Mutating a nanobody against a DUF4362 protein

The target is a DUF4362 domain-containing protein from Paenibacillaceae: MSDPYGADQAAANGDIVNVHGKMYNLDKWKLFLENLDKGVPNQVRITQYTIEGDPIFYELVYDGAEAITYTYDNSRDGFGSDAGRPSTVCRGIELEKNKELGSHYKLTGCDNETSNTFWFMNLEAEAEEGSQ

The starting nanobody is: QVQLQESGGGLVQTGGSLRLSCKASGRTFSDFVMAWSRQAPGKQREFVASIMGNDGIAYYSGSVKGRFTVSRDNAKETVYLQMNDLKPEDSAVYYCAAGLNVGFHDYLGQYAYWGRGTQVTVSS

The predicted pose of the binder on its target:
């Protein structure tokens, strides 16, 4: 991984990138969810940048069966505390709708509290629900 | 199901060039994302470059971008790594790899098939 790891480099690597609302490779999230439903192994990195421009990584690796390994990587966040790469193993992903907070994805059936760091808002789910 | 065989390694002076090849046999080559990784003694294996099967889009690690070029010939079922401006830090065993469901290029765990490697040694 490059240092520094800019948004263009992240997008070229195939990461799903969020730079303060500007999205790259968002279609890979839909594909990941489809592969999860089909039992097809797949992996994504969601790279979201802090206000200061530091990347935070949300890595999901699906084994094609029952396990999704989630790694939260804030090791490059110069303003964060407790920098590291903690991980957990989860069983699923659900869309949580909240009229006050909007729709976002939640990891389910996880082995530890690292899952509480996972955050990814889903504008596609709002659109898909509206069309059905 | 897929066998990968690297060739073209050797000894080269700093600033020199070398071209690695990797011949694939087995399933349809064009379905795979092909990748190169390397491992120096005492270090973890690291991603070098990858190339998509369908459109030939390539990605490079920051340490080799601008100096290395990955390419593929689907008819010959071969992937290449052209290495220019070689440095002593590039000395390693270079491995060819193949994956079907590549999500982000530098994750080595997604590549299911690996070659035996070819040694590249860059003398100062």
């Amino acid at each position: 991984m490059s240092d520094p790891y800019g948004a263009d480099q992240a997008a070229a690597n195939g990461d799903i990138v969020n730079v303060h609302g500007k999205m790259y490779n968002l279609d890979k999230w839909k594909l990941f969810l489809e592969n999860l439903d089909k039992g097809v192994p797949n992996q994504v990195r969601i790279t979201q940048y802090t206000i200061e421009g530091d990347p935070i990584f949300y890595e999901l690796v699906y084994d094609g069966a029952e396990a999704i390994t989630y790694t939260y990587d804030n090791s490059r966040d110069g303003f964060g505390s407790d920098a590291g790469r903690p991980s957990t193993v989860c069983r699923g992903i659900e869309l949580e709708k909240n009229k006050e907070l909007g729709s976002h994805y939640k990891l389910t059936g996880c082995d530890n509290e690292t899952s509480n760091t996972f955050w990814f808002m889903n504008l596609e789910a709002e659109a898909e629900e509206g069309s059905q | 199901q897929v066998q990968l065989q690297e060739s073209g390694g050797g000894l080269v002076q700093t600033g020199g060039s070398l071209r690695l090849s990797c011949k694939a046999s087995g399933r349809t080559f064009s379905d795979f994302v092909m990748a190169w990784s390397r491992q120096a003694p005492g270090k973890q294996r690291e991603f070098v470059a990858s190339i998509m099967g369908n459109d030939g889009i390539a990605y490079y690690s920051g340490s080799v971008k601008g100096r290395f070029t990955v390419s593929r010939d689907n008819a010959k079922e071969t992937v290449y790594l052209q290495m220019n401006d070689l440095k002593p830090e590039d000395s390693a065993v270079y491995y060819c790899a193949a994956g079907l469901n590549v999500g982000f290029h530098d994750y080595l765990g997604q590549y299911a098939y690996w070659g035996r490697g070819t040694q590249v040694t860059v003398s100062s």

All structures and binding outcomes here are computer predictions, judged by how a model scores the interface. Numbering is sequential along each chain, and every mutation is in the binder.

The nanobody sits mainly on CDR3. Its F104 lies against target Q43, V44 and R45, and its Y107 against target Q43 and V61. Binder H105 and D106 hydrogen-bond to target N13, and D106 forms a salt bridge with target R45. From CDR2, Y59 meets target A12 and N13. Each mutant is made from, and compared with, the best design so far, the incumbent.

Problem. G99 has no steady target contact. What does G to R at position 99 do?

Solution. It is predicted to be very damaging, leaving no reliable pose. Contacts do not explain this, though replacing flexible glycine may disturb CDR3.

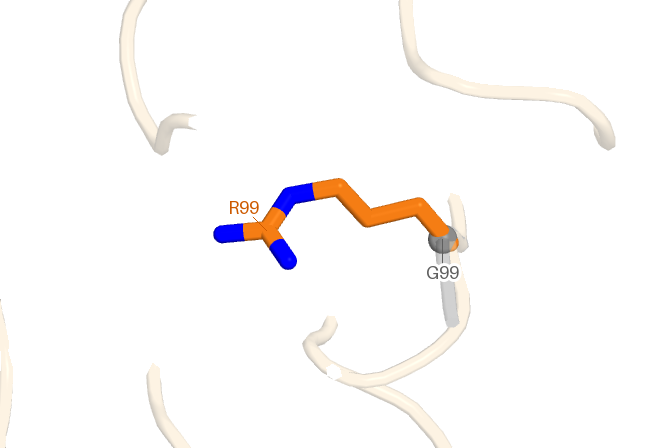
G to R at position 99 on the incumbent's pose, old side chain gray and new orange, with no target residue (blue elsewhere) near enough to draw. Each close-up shows one of several predicted models, with close polar atoms joined by dashes; the discussion ignores those that don't recur across predictions.

Problem. H105 and Q110 pack against and hydrogen-bond to target N13 and Q43, respectively. What if G to R at position 99 comes with H to L at 105 and Q to A at 110?

Solution. This mutant is superior by the score, and all three mutations carry forward. L105 keeps its predecessor's contacts and adds a backbone hydrogen bond to target N13, while R99 and A110 graze target Q43. Binder I57 gains target A12, and Y59 gains target Y5 and a bond to the target's S2 backbone, though binder N101 loses its backbone bond to Q43. The interface seems to resettle, and no single mutation can be credited.

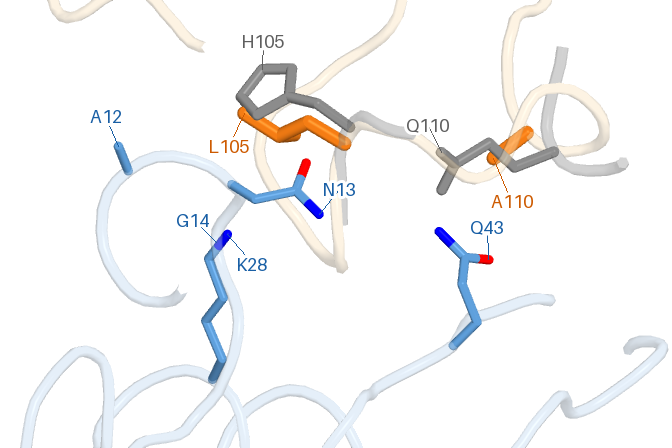
H to L at position 105 and Q to A at 110, with target N13 and Q43.

Problem. Y59 now touches target S2, Y5, Q9, A12 and N13. How does Y to S at position 59 fare?

Solution. It is expected to hurt badly. No dependable pose emerges, probably because serine keeps a hydroxyl but lacks the ring's reach and packing surface.

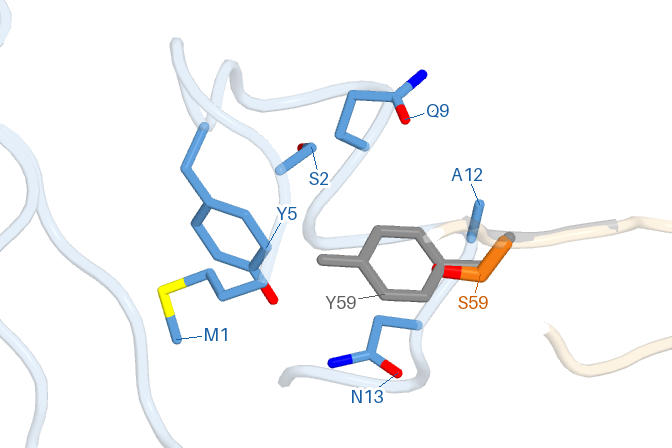
Y to S at position 59, overlaid near target S2, Y5 and Q9.

Problem. F104 rests on target Q43, V44 and R45. What follows from F to D at position 104?

Solution. Predicted affinity falls sharply, and placement becomes uncertain. Aspartate could in principle pair with arginine, but this strand apparently prefers a broad nonpolar face.

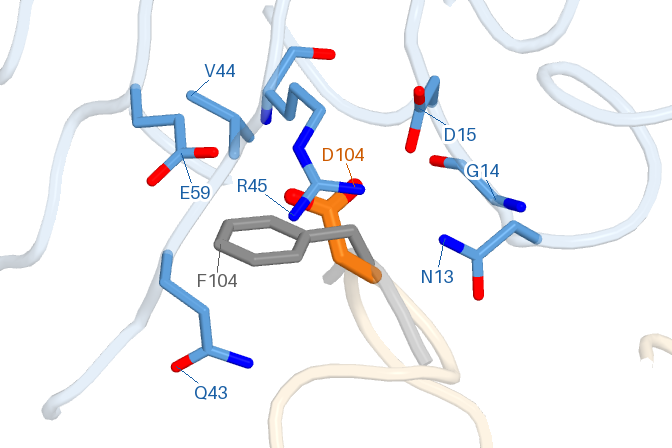
F to D at position 104, overlaid near target Q43, V44 and R45.

Problem. V102 in CDR3 packs against target L31. What about V to I at position 102?

Solution. It is predicted to be tolerated, with no real gain, so valine stays. I102 only brushes target K28, N42 and Q43, and binder L105 loses one backbone bond to target N13. Extra bulk seems to add nothing.

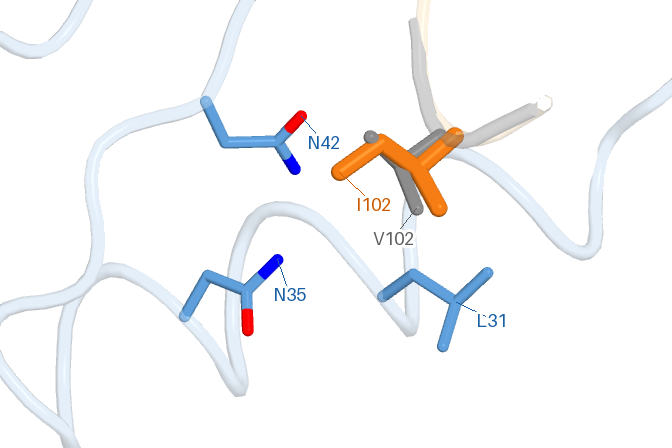
V to I at position 102, with target L31, N35 and N42.

Problem. Y59 lies along target helix residues Q9, A12 and N13. What does Y to K at position 59 do?

Solution. The mutant is far inferior by the score and lacks a credible pose. Lysine has length, but its flexible, charged chain probably cannot replace a flat ring.

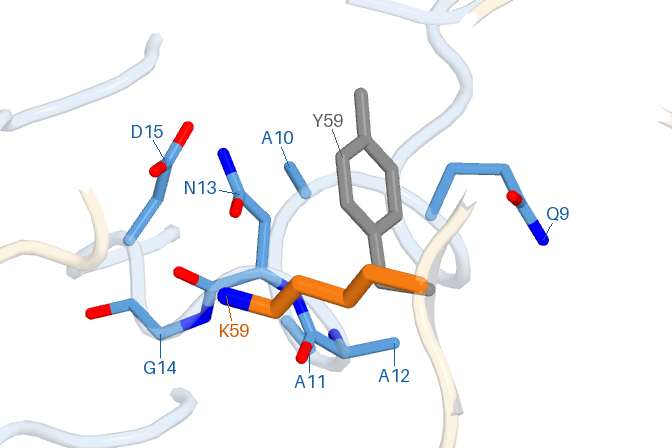
Y to K at position 59, overlaid near target Q9, A12 and N13.

Problem. I57 touches target A12, Y59 the same helix, and L105 target N13. What of I to V at position 57, Y to T at 59 and L to D at 105?

Solution. Together they are expected to reduce affinity greatly. Docking is unresolved, and since each removes nonpolar surface, any could contribute.

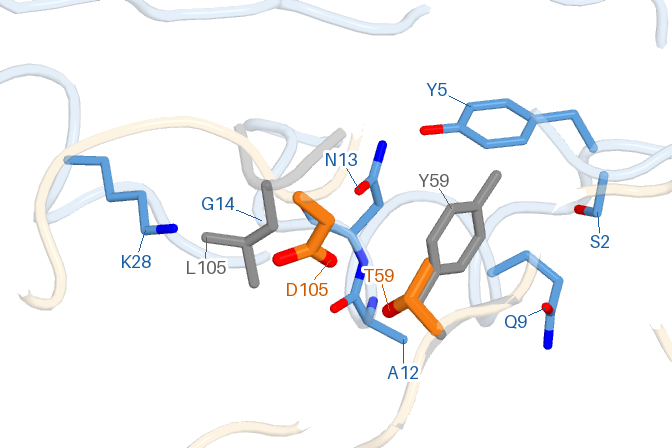
Y to T at position 59 and L to D at 105, overlaid near target Y5 and N13.

Problem. V102 leans on target L31. How does V to T at position 102 fare?

Solution. It is predicted to be highly advantageous and joins the incumbent. T102 retains target L31 and gains a backbone hydrogen bond to target N42. Threonine is valine-sized but more polar, so it may seat the loop better than valine or isoleucine at this partly polar site.

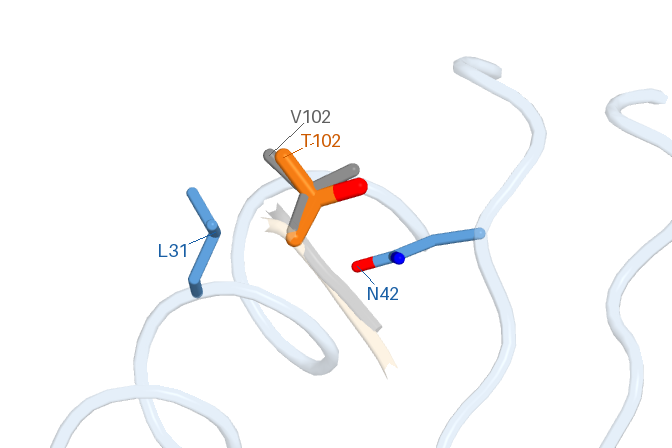
V to T at position 102, with target L31 and N42.

Problem. In CDR3, N101 hydrogen-bonds to target K28, L105 holds target N13, and A110 skims target Q43. What of N to E at position 101, L to N at 105 and A to Y at 110?

Solution. The set is expected to hurt severely, with no trustworthy pose. Lost leucine packing or tyrosine crowding may outweigh any attraction between glutamate and lysine.

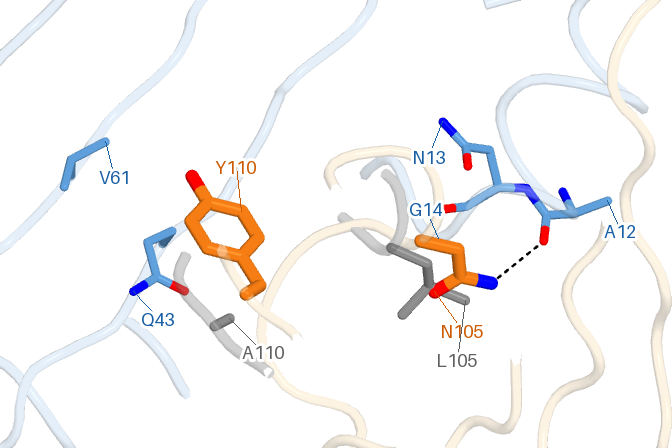
L to N at position 105 and A to Y at 110, with target N13, Q43 and V61.

Problem. F104 covers target Q43 through R45. What does F to L at position 104 do?

Solution. It is far inferior by the score, and the pose is uncertain. Hydrophobicity alone seems insufficient without phenylalanine's size and flatness.

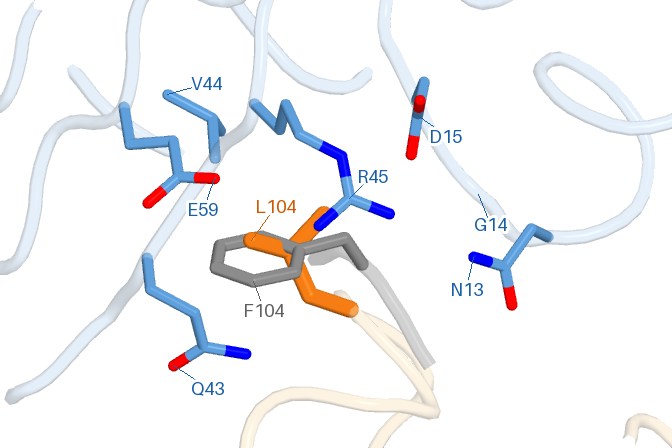
F to L at position 104, with target Q43, V44 and R45.

Problem. Y59 and L105 contact target N13, and N101 target K28. What follows from Y to R at position 59, N to R at 101 and L to F at 105?

Solution. Modelled affinity drops steeply, with no settled pose. The lost tyrosine, added charge or greater bulk could each be responsible.

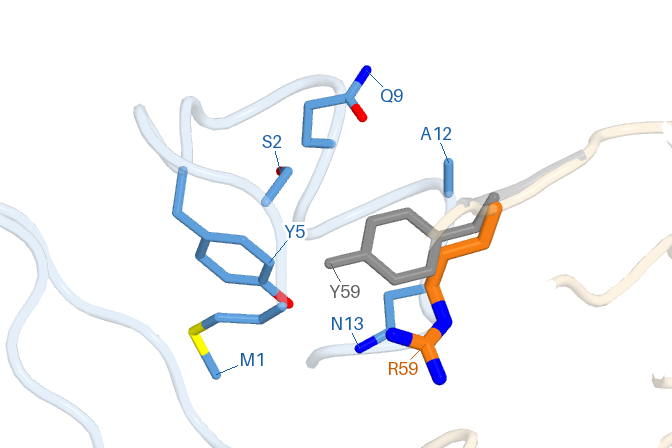
Y to R at position 59, overlaid near target Y5, Q9 and N13.

Problem. I57 meets target A12, F104 target Q43 through R45, and Y107 target Q43 and V61. What about I to H at position 57, F to Y at 104 and Y to L at 107?

Solution. They are predicted to be very damaging, leaving placement unclear. Three packing residues change together, so the added hydroxyl at 104 cannot be singled out.

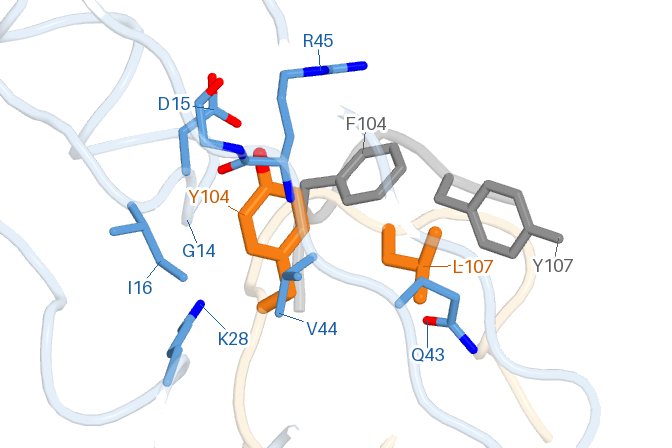
F to Y at position 104 and Y to L at 107, overlaid near target Q43 and R45.

Problem. N101 hydrogen-bonds to target K28. What does N to R at position 101 do alone?

Solution. It is expected to reduce affinity sharply. No reliable pose remains, perhaps because arginine is too long and brings positive charge beside lysine.

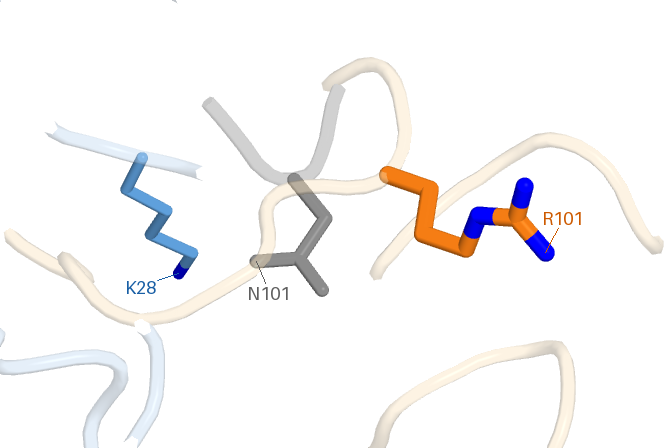
N to R at position 101, overlaid near target K28.

Problem. Y59 touches target A12, G103 bonds through its backbone to target K28, and F104 touches target V44. What of Y to D at position 59, G to F at 103 and F to D at 104?

Solution. The mutant is far inferior by the score, without convincing docking. Aspartate at 104 was already damaging alone, so this says little about G103.

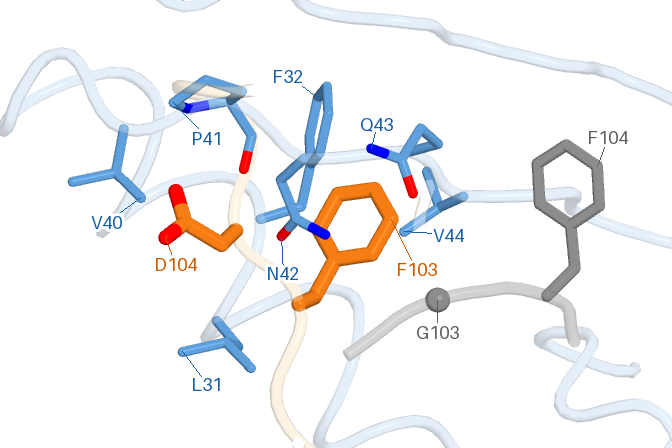
G to F at position 103 and F to D at 104, overlaid near target L31, N42 and V44.

Problem. M52 in CDR2 packs against target A12. How does M to I at position 52 fare?

Solution. It is expected to hurt. I52 scarcely reaches target A12, probably because its branched chain is shorter than methionine's.

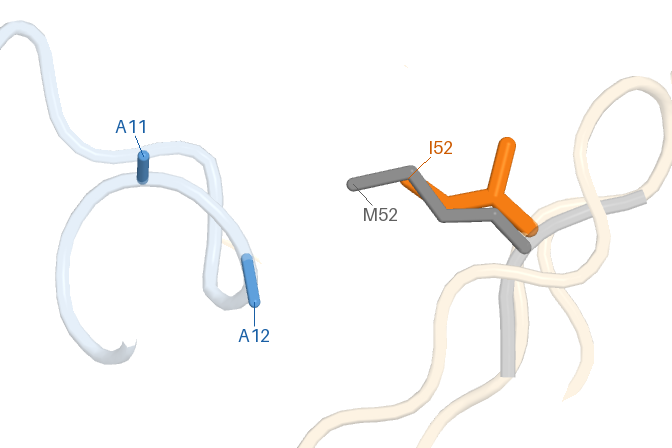
M to I at position 52, with target A11 and A12.

Problem. N101 still bonds to target K28. What about N to W at position 101?

Solution. It is predicted to be highly damaging, with no clear pose. Tryptophan is neutral, so bulk or the lost bond may explain both this result and arginine's.

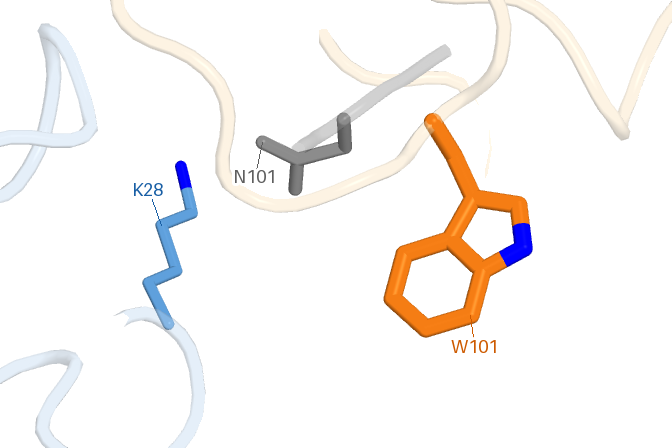
N to W at position 101, overlaid near target K28.

Problem. Y59 and L105 meet target N13, while R99 grazes target Q43. What of Y to P at position 59, R to P at 99 and L to I at 105?

Solution. Expected affinity falls heavily and docking is unresolved. Besides the loss of the ring, the prolines may distort the backbone.

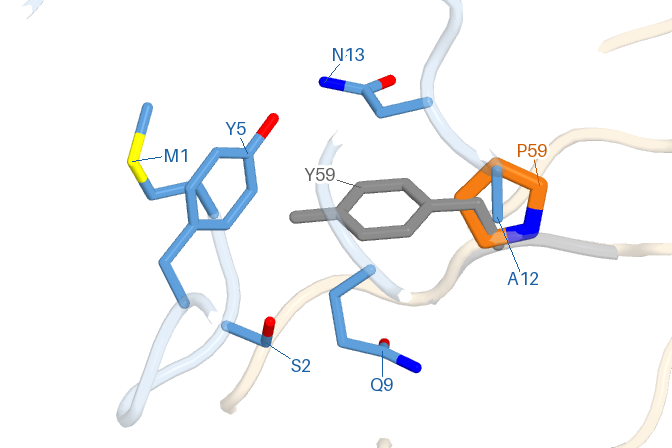
Y to P at position 59, overlaid near target S2, Y5 and Q9.

Problem. Y59 contacts target Y5, R99 brushes target Q43, and Y107 covers target Q43 and V61. What of Y to R at position 59, R to L at 99 and Y to H at 107?

Solution. This mutant is far inferior by the score and cannot be placed reliably. Losing two packing tyrosines is a plausible but unisolated cause.

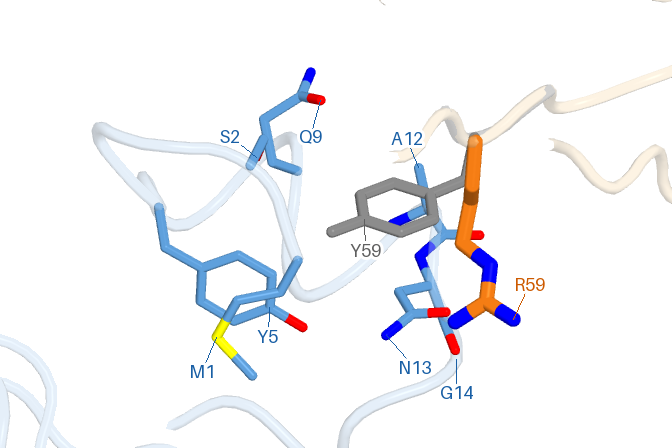
Y to R at position 59, overlaid near target Y5, A12 and N13.

The best design carries G to R at position 99, V to T at 102, H to L at 105 and Q to A at 110. It is far superior to the start by the score, with a confidently predicted interface: QVQLQESGGGLVQTGGSLRLSCKASGRTFSDFVMAWSRQAPGKQREFVASIMGNDGIAYYSGSVKGRFTVSRDNAKETVYLQMNDLKPEDSAVYYCAARLNTGFLDYLGAYAYWGRGTQVTVSS

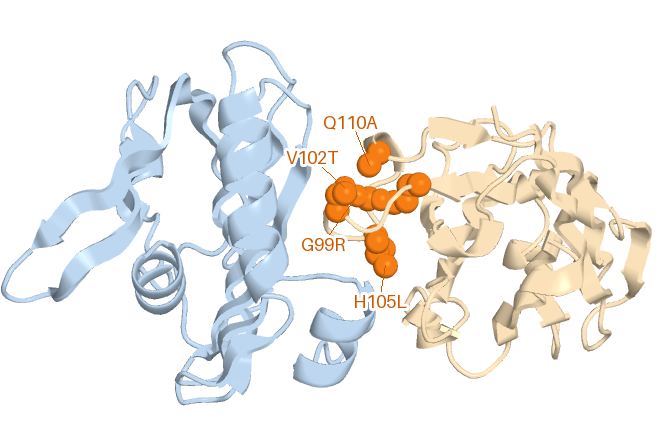
The final complex, target pale blue and binder pale orange, with mutated side chains as orange spheres.

The predictions favor two aromatic anchors: Y59 against the target's N-terminal region and helix, and F104 on the target's Q43 to R45 strand. They also favor long, nonpolar M52 against target A12, compact N101 bonding to target K28, and small, polar T102 beside target L31 and N42.

Binder L105 and D106 hold target N13, D106 pairs with target R45, and binder Y107 covers target Q43 and V61, though none is tested alone. Arginine at 99 is supported only alongside L105 and A110. The changes to avoid are removing either anchor ring, enlarging position 101 and shortening the reach of position 52.